# Sequence edits to a minibinder against a bacterial DNA gyrase inhibitor

Target, a bacterial DNA gyrase inhibitor: MFCVANISLESFEECNKKISINTLADYRVIYERYKGSYRDLSTNWCDFQEKYQQYITNETLLIERTYDDPSITHIDECLYDLCITAPQDCALENIYTLIGGKFAAYHFKGTVDQIYTAYQSIFNVWLPKSGFEIDDRYGFDIYRKIDCNTMYMEIDFCIPIQ

Starting binder: MVILNIKTDDYSYVMIIFKDEDGNVYLIIDGFEFILGGSVFLTEPKPEEKKELIKEKYGSEKNFKYFLKYMKKIARYLLQ

Predicted complex (target, then binder):
């Protein structure tokens, strides 16, 4: 595939308007682990939600997390977890805890092709001028809205800061 | 191969992302090559010029390392 794109990044002020600074609690989550391409992400989300629909309420968070060190793991072997927050009395074996703390949450709205511009704006423009520093914790993405037909999404990119 | 002509309020630069036959992903920023995944580490010892570029564009190597997690995620989508 060969592609050329011209990308204008958000200004600091434009990006800052989309960012909230939040302290989040730890979350117990039901998870499933996926490997490889993100092309199937929407389908995997839909399948995951159907499989666990009995545990989903209006208060349930849909969360994606990656584990891999970019300097080590081969790109085709990379893993990501799709998660939902678990009810208190859930006894499933596939549960772990996402560690909370202080995050910068970028409120993304758009399609997958717009995600790169958002990430680049955060890390190239916003973060260096924000006064915050990355904390040595995992981040994660909270999916507020997923339209499986149009690929439109609303996602909070939660970046661990200190 | 993806070529991104990136414009900020302060400057413009070019970023190239591609995958070789062995599955190694390369990120080239203003002509400086960074390897993103595969059999070679992106965090190999860097010459001073690469460190200065990272600090200038991303503020710190820590910020850049975290950004690479998202770049690796995006590359898994873009380079199919």
């Amino acid at each position: 595939m060969f592609c050329v794109a011209n990308i204008s990044l958000e200004s600091f002020e434009e990006c800052n308007k989309k960012i909230s600074i939040n302290t989040l609690a730890d979350y117990r989550v039901i998870y499933e682990r996926y490997k490889g391409s993100y092309r199937d992400l929407s389908t995997n989300w839909c399948d995951f939600q159907e499989k666990y629909q009995q545990y989903i309420t209006n208060e349930t968070l849909l969360i994606e997390r990656t584990y891999d060190d970019p300097s080590i793991t081969h790109i085709d072997e990379c893993l990501y977890d799709l998660c939902i927050t678990a009810p208190q009395d859930c006894a499933l074996e596939n549960i772990y805890t996402l560690i909370g703390g202080k995050f910068a949450a970028y409120h993304f709205k758009g399609t997958v092709d717009q995600i790169y511009t958002a990430y680049q704006s955060i890390f190239n423009v916003w973060l260096p001028k924000s006064g915050f520093e990355i904390d040595d914790r995992y981040g994660f993405d909270i999916y507020r809205k997923i339209d499986c037909n149009t690929m439109y999404m609303e996602i909070d990119f939660c970046i661990p800061i200190q | 191969m993806v070529i991104l002509n990136i414009k900020t309020d302060d400057y413009s630069y070019v970023m190239i992302i591609f995958k070789d036959e062995d599955g190694n992903v390369y990120l080239i920023i203003d002509g400086f090559e960074f390897i993103l995944g595969g059999s070679v580490f992106l965090t190999e010892p860097k010459p001073e010029e690469k460190k200065e570029l990272i600090k200038e564009k991303y503020g710190s190597e820590k910020n850049f390392k975290y950004f690479l997690k998202y770049m690796k995620k995006i590359a898994r989508y873009l380079l199919q």

None of these binders has been made or assayed, so all structures and binding outcomes are computed predictions.

## L4F, Y13F and Y70F

Together, L4F, Y13F and Y70F are predicted to strengthen binding, and this variant becomes the incumbent. Binder Phe4 keeps the leucine's contact with target Tyr116 and adds Ala5. Binder Phe13 still rests against target Asn124 but gives up hydrogen bonds to it and Gln120. Binder position 70 keeps target Tyr119 and trades Phe123 for Ile115 and Tyr116. Better nonpolar packing around Tyr116 may explain the gain, although no single edit can be credited.

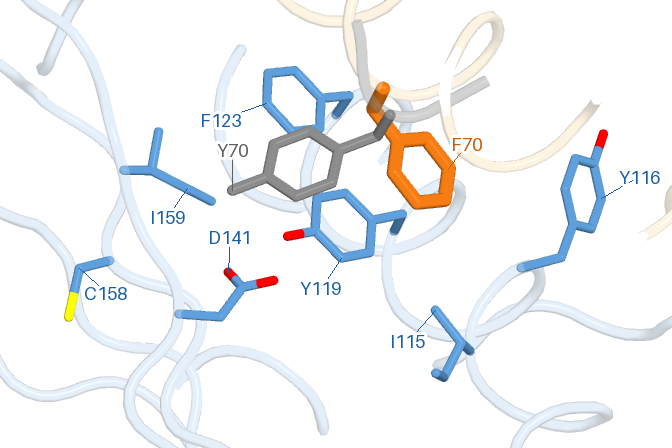
Y70F near target Ile115, Tyr116, Tyr119 and Phe123, with the old side chain gray, the new one orange and target residues blue. Here and below, any dashes link polar atoms that lie close in one sampled model; the text goes by what most predictions agree on, which may be fewer bonds.

## F13L, G23N and R76I

The variant carrying F13L, G23N and R76I is predicted to bind worse than the incumbent. Binder Leu13 loses target Asn124. Binder Ile76 stays against target Tyr38 and Ile75 but cannot replace the arginine's hydrogen bonds to the Gly36 and Cys78 backbone. New hydrogen bonds from binder Asn23 to target His74 and Asp76 apparently do not compensate.

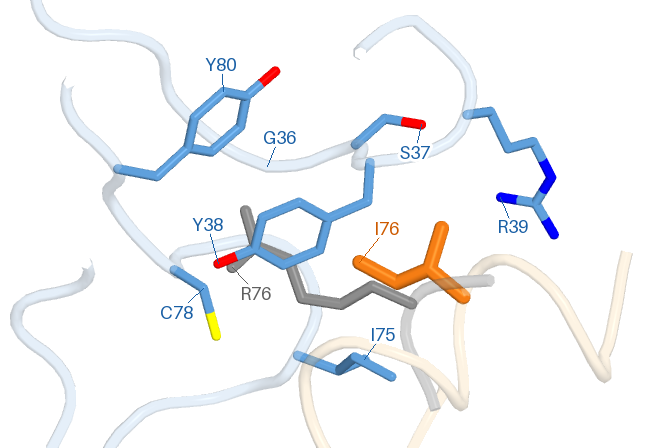
R76I beside target Gly36, Tyr38, Arg39, Ile75 and Cys78.

## M1I, D22F and I74A

With M1I, D22F and I74A, the modelled interaction gets weaker. Binder Ile1 preserves the backbone pairing with target Met1 and Cys3, while binder Phe22 loses a backbone hydrogen bond to target His74. Binder Ala74 touches target Tyr116 and Tyr119, but binder Met15 no longer reaches Tyr116. Looser packing there is one possible cause.

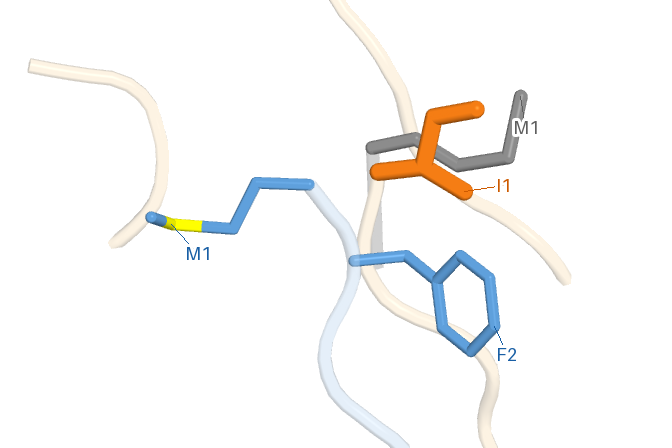
M1I next to target Met1 and Phe2.

## V2A and Y66R

The pair V2A and Y66R is predicted to be harmful. Binder Ala2 only grazes target Cys3, which the valine packs against. Binder Arg66 retains target Phe123, Ile134 and Pro160, and its hydrogen bonding moves from the backbone of Gly139 to that of Asp135 and Arg137. A flexible, charged side chain may suit this nonpolar patch less well than a ring.

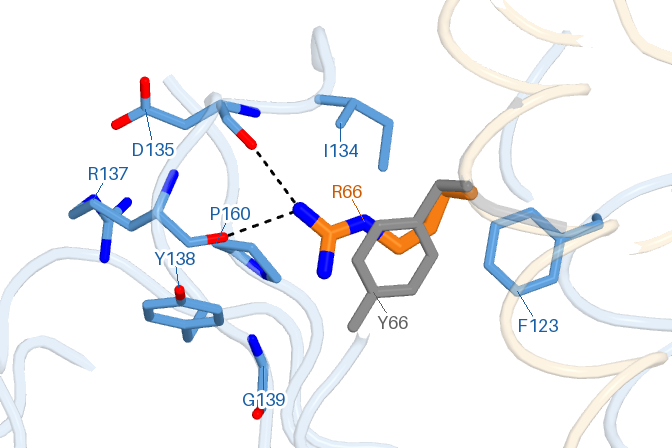
Y66R among target Phe123, Ile134, Asp135, Arg137, Gly139 and Pro160.

## K7R and Y58L

K7R and Y58L make the design much less likely to bind, by the model. Binder position 7 pairs with target Ile7 and Leu9 through its backbone, and arginine preserves this. Binder Tyr58 hydrogen-bonds to target Gln120 and lies against Gln120, Phe123 and Asn124, whereas the shorter leucine, with no hydroxyl, scarcely reaches the target. Nearby hydrogen bonds to Asn124 are also disturbed, making Y58L the likelier cause.

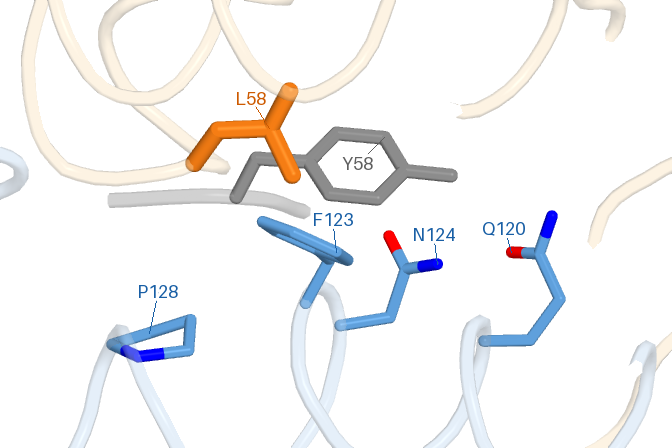
Y58L facing target Gln120, Phe123, Asn124 and Pro128.

## G23Y, Y58L and K73H

Combining G23Y, Y58L and K73H is predicted to weaken binding greatly. The model cannot place this variant reliably, so its contacts are unknown. In the incumbent, binder Gly23 skims target residues 73 to 75, and binder Lys73 forms salt bridges with target Glu64 and Asp141. Y58L is again a suspect, but added bulk at position 23 or a shorter, mostly neutral histidine could contribute.

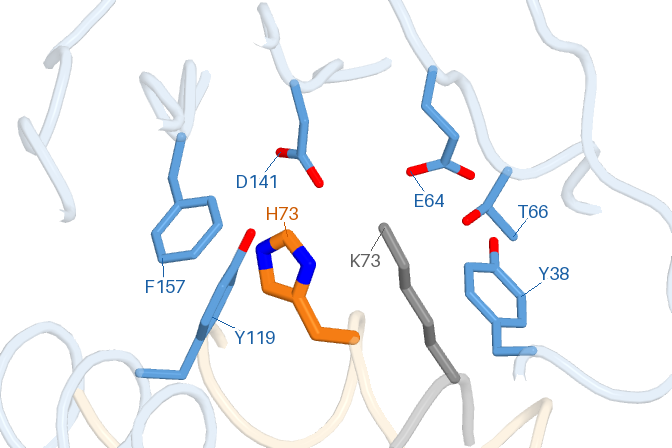
K73H, laid onto the incumbent's pose, near target Tyr38, Glu64, Thr66 and Asp141.

## I3L, L36Q and Y66I

The modelled interaction gets far weaker with I3L, L36Q and Y66I. Binder Leu3 maintains the strand pairing and contacts target Phe2 and Val4, and binder Gln36 loses only a marginal contact with target Thr73. Binder Ile66 keeps target Phe123 and Ile134 but loses Pro160 and the hydrogen bond to Gly139. Taken with Y66R, this suggests that the site prefers the reach and flat face of tyrosine.

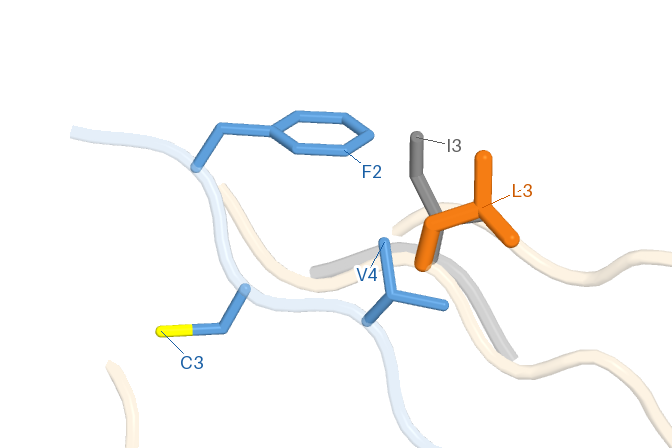
I3L alongside target Phe2, Cys3 and Val4.

## M71A and R76E

A variant with M71A and R76E is predicted to bind worse. Binder Ala71 is too short to keep the methionine's contact with target Tyr116. Binder Glu76 exchanges hydrogen bonds to target Gly36 and Cys78 for one to Ser37 and a salt bridge with Arg39, but it also sits near the negative target Asp76. Lost packing and charge repulsion are both plausible costs.

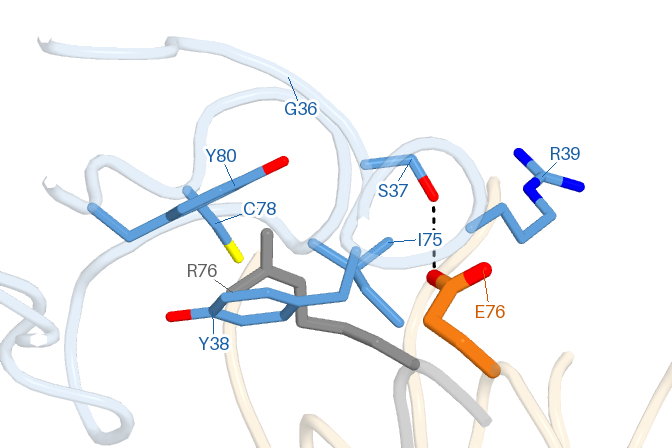
R76E beside target Gly36, Ser37, Arg39, Ile75 and Cys78.

## F70Y and Q80A

F70Y and Q80A are predicted to be harmless but bring no gain, so the incumbent stays. The restored binder Tyr70 leaves target Ile115 and Tyr116 for Phe123 and a hydrogen bond to Asp141. Binder position 80 shifts from target Arg39 to Ser37. Either ring seems acceptable at position 70, which casts doubt on Y70F as the source of the earlier gain.

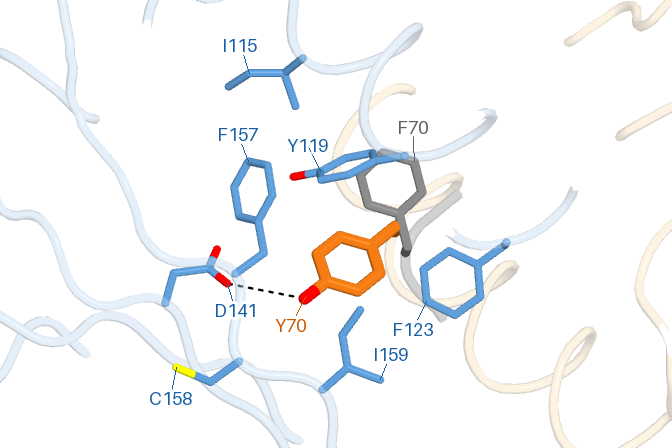
F70Y among target Ile115, Tyr119, Phe123 and Asp141.

## F4A, F67L and Q80M

The edits F4A, F67L and Q80M are predicted to be very harmful. Binder Ala4 keeps target Tyr116 but loses Ala5, and binder Leu67 keeps target Phe123 but loses Gln120. The hydrogen bond from binder Tyr58 to Gln120 also disappears. Binder Met80 leaves target Arg39 and spreads over Gly36, Ser37, Ile75 and Asp76, which apparently cannot offset the removal of two central rings.

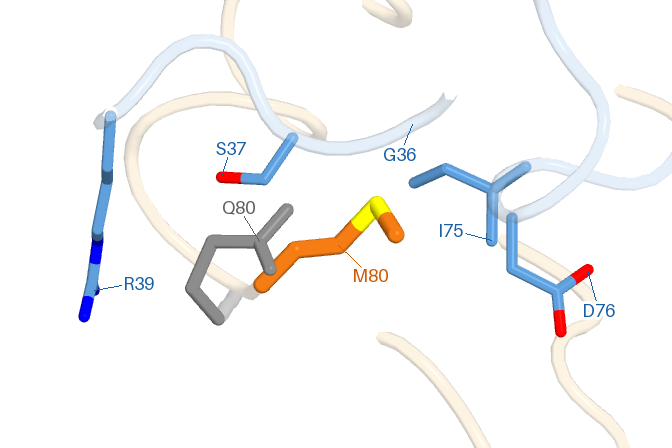
Q80M near target Gly36, Ser37, Arg39, Ile75 and Asp76.

## V2I and K69R

With V2I and K69R, the modelled interaction stays about the same, and neither edit is kept. Binder Ile2 makes less contact with target Cys3 than valine does. Binder Arg69 gives up the lysine's salt bridge with target Asp68 and lies against Pro70 and Tyr138, so that salt bridge appears dispensable.

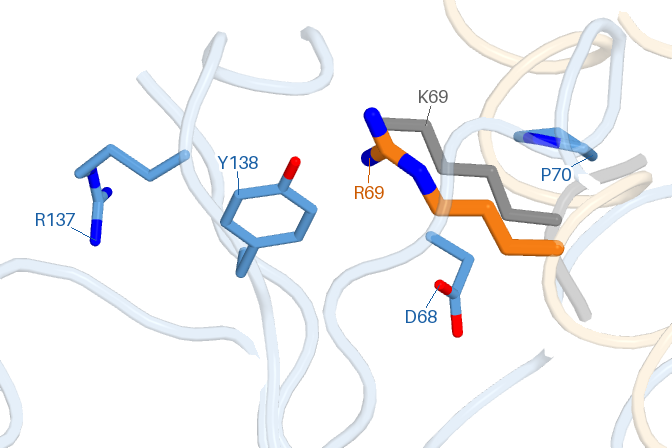
K69R with target Asp68, Pro70, Arg137 and Tyr138.

## G38A and I74A

G38A and I74A together are predicted to weaken binding. Binder position 38 is marginal to the interface with either residue. Binder Ala74 still touches target Tyr116, but binder Met15 and Phe70 both lose it. Since Met15 loses this contact in both I74A variants, isoleucine may support the surrounding packing, although a less flexible loop at position 38 could also matter.

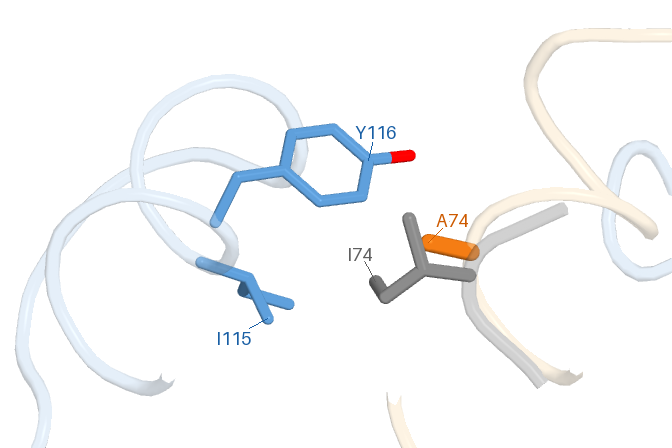
I74A against target Ile115 and Tyr116.

## D22E, N24Q and Y58R

The variant with D22E, N24Q and Y58R is predicted to bind far worse. Binder Glu22 loses the backbone hydrogen bond to target His74, and binder position 24 remains peripheral. Binder Arg58 hydrogen-bonds to target Asn124 but reproduces neither the tyrosine's packing nor its bond to Gln120. Both a nonpolar and a charged replacement now accompany large predicted losses, suggesting a specific fit for tyrosine.

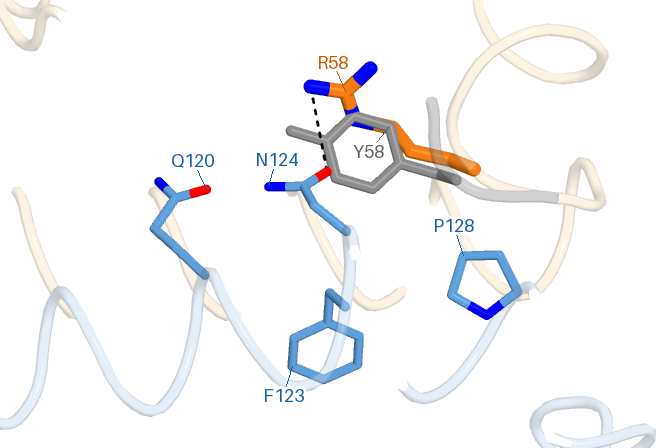
Y58R facing target Gln120, Phe123, Asn124 and Pro128.

## K57E and R76K

After K57E and R76K, the design is less likely to bind, by the model. Binder position 57 bonds to target Asn124 through its backbone, and this survives the charge reversal. Binder Lys76 gains a salt bridge with target Asp76 but loses the arginine's contacts with Gly36, Tyr38 and Cys78. Positive charge alone seems insufficient here, and arginine's longer, broader side chain may fit better.

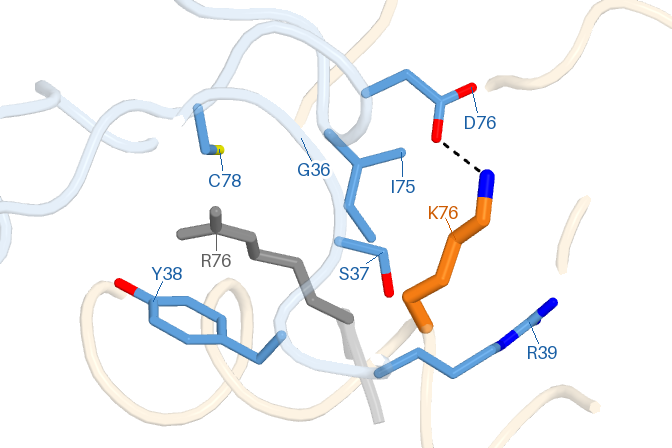
R76K beside target Gly36, Tyr38, Ile75, Asp76 and Cys78.

## V2M and K73Y

V2M and K73Y leave predicted binding essentially unchanged and are not carried forward. Binder Met2 contacts target Cys3 as valine does. Binder Tyr73 rests on target Thr66, giving up Tyr38 and the salt bridges with Glu64 and Asp141. A charge is therefore apparently not essential here, perhaps because the new packing compensates.

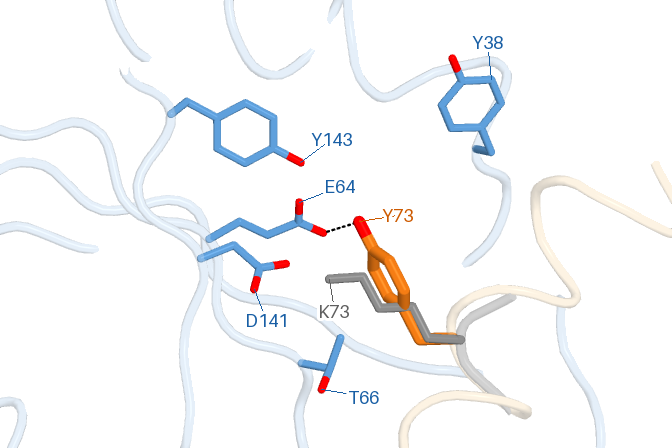
K73Y among target Tyr38, Glu64, Thr66 and Asp141.

## K7Q and K73R

With K7Q and K73R, the modelled interaction gets stronger, and this variant becomes the incumbent. Binder Gln7 keeps the backbone pairing with target Ile7 and Leu9. Binder Arg73 retains the contact with target Tyr38 and the salt bridges with Glu64 and Asp141, and adds a hydrogen bond to Thr66. Its guanidinium group can engage several partners at once, which may explain the gain, though K7Q could contribute.

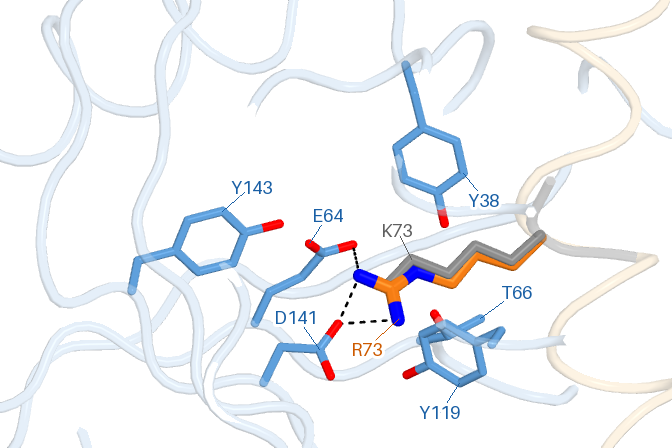
K73R among target Tyr38, Glu64, Thr66 and Asp141.

## Best design

The best design overall is: MVIFNIQTDDYSFVMIIFKDEDGNVYLIIDGFEFILGGSVFLTEPKPEEKKELIKEKYGSEKNFKYFLKFMKRIARYLLQ

It carries L4F, K7Q, Y13F, Y70F and K73R. It is predicted to bind far better than the starting binder, and its interface is modelled with confidence.

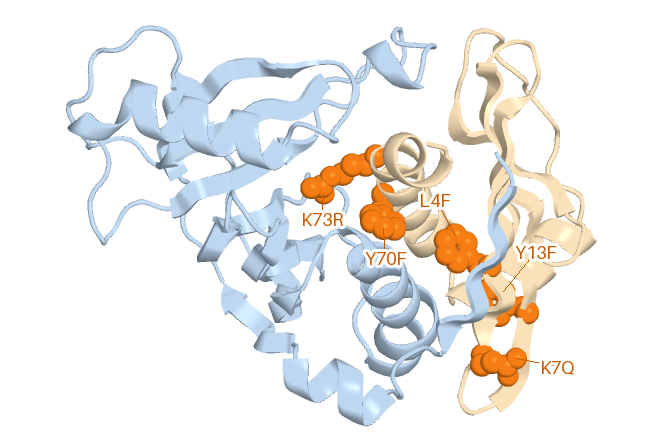
The whole final complex, with the target pale blue, the binder pale orange and side chains that differ from the start as orange spheres.

## What the target favors in a binder

The predictions favor a binder strand whose positions 1, 3, 5 and 7 pair with the target's N-terminal strand through the backbone, an arrangement that survives changes of side chain. Beside it, they favor large nonpolar residues over the target helix. Binder Phe4, Met15, Met71, Ile74 and either phenylalanine or tyrosine at position 70 cover the area around target Tyr116 and Tyr119. Binder Tyr58, Tyr66 and Phe67 surround target Phe123, with Tyr58 also hydrogen-bonding to Gln120.

At the polar edge, the predictions favor arginine at binder position 73, facing target Glu64, Thr66 and Asp141, and at position 76, against the target loops around Ser37 and Ile75. Binder positions 2, 69 and 80 tolerate some substitution.

Because the edits come in groups, these preferences are inferences. They argue most consistently against replacing binder Tyr58, Tyr66 or Arg76, and also against shrinking Phe4, Phe67, Met71 or Ile74. In the variants modelled, new contacts at the rim do not make up for such losses.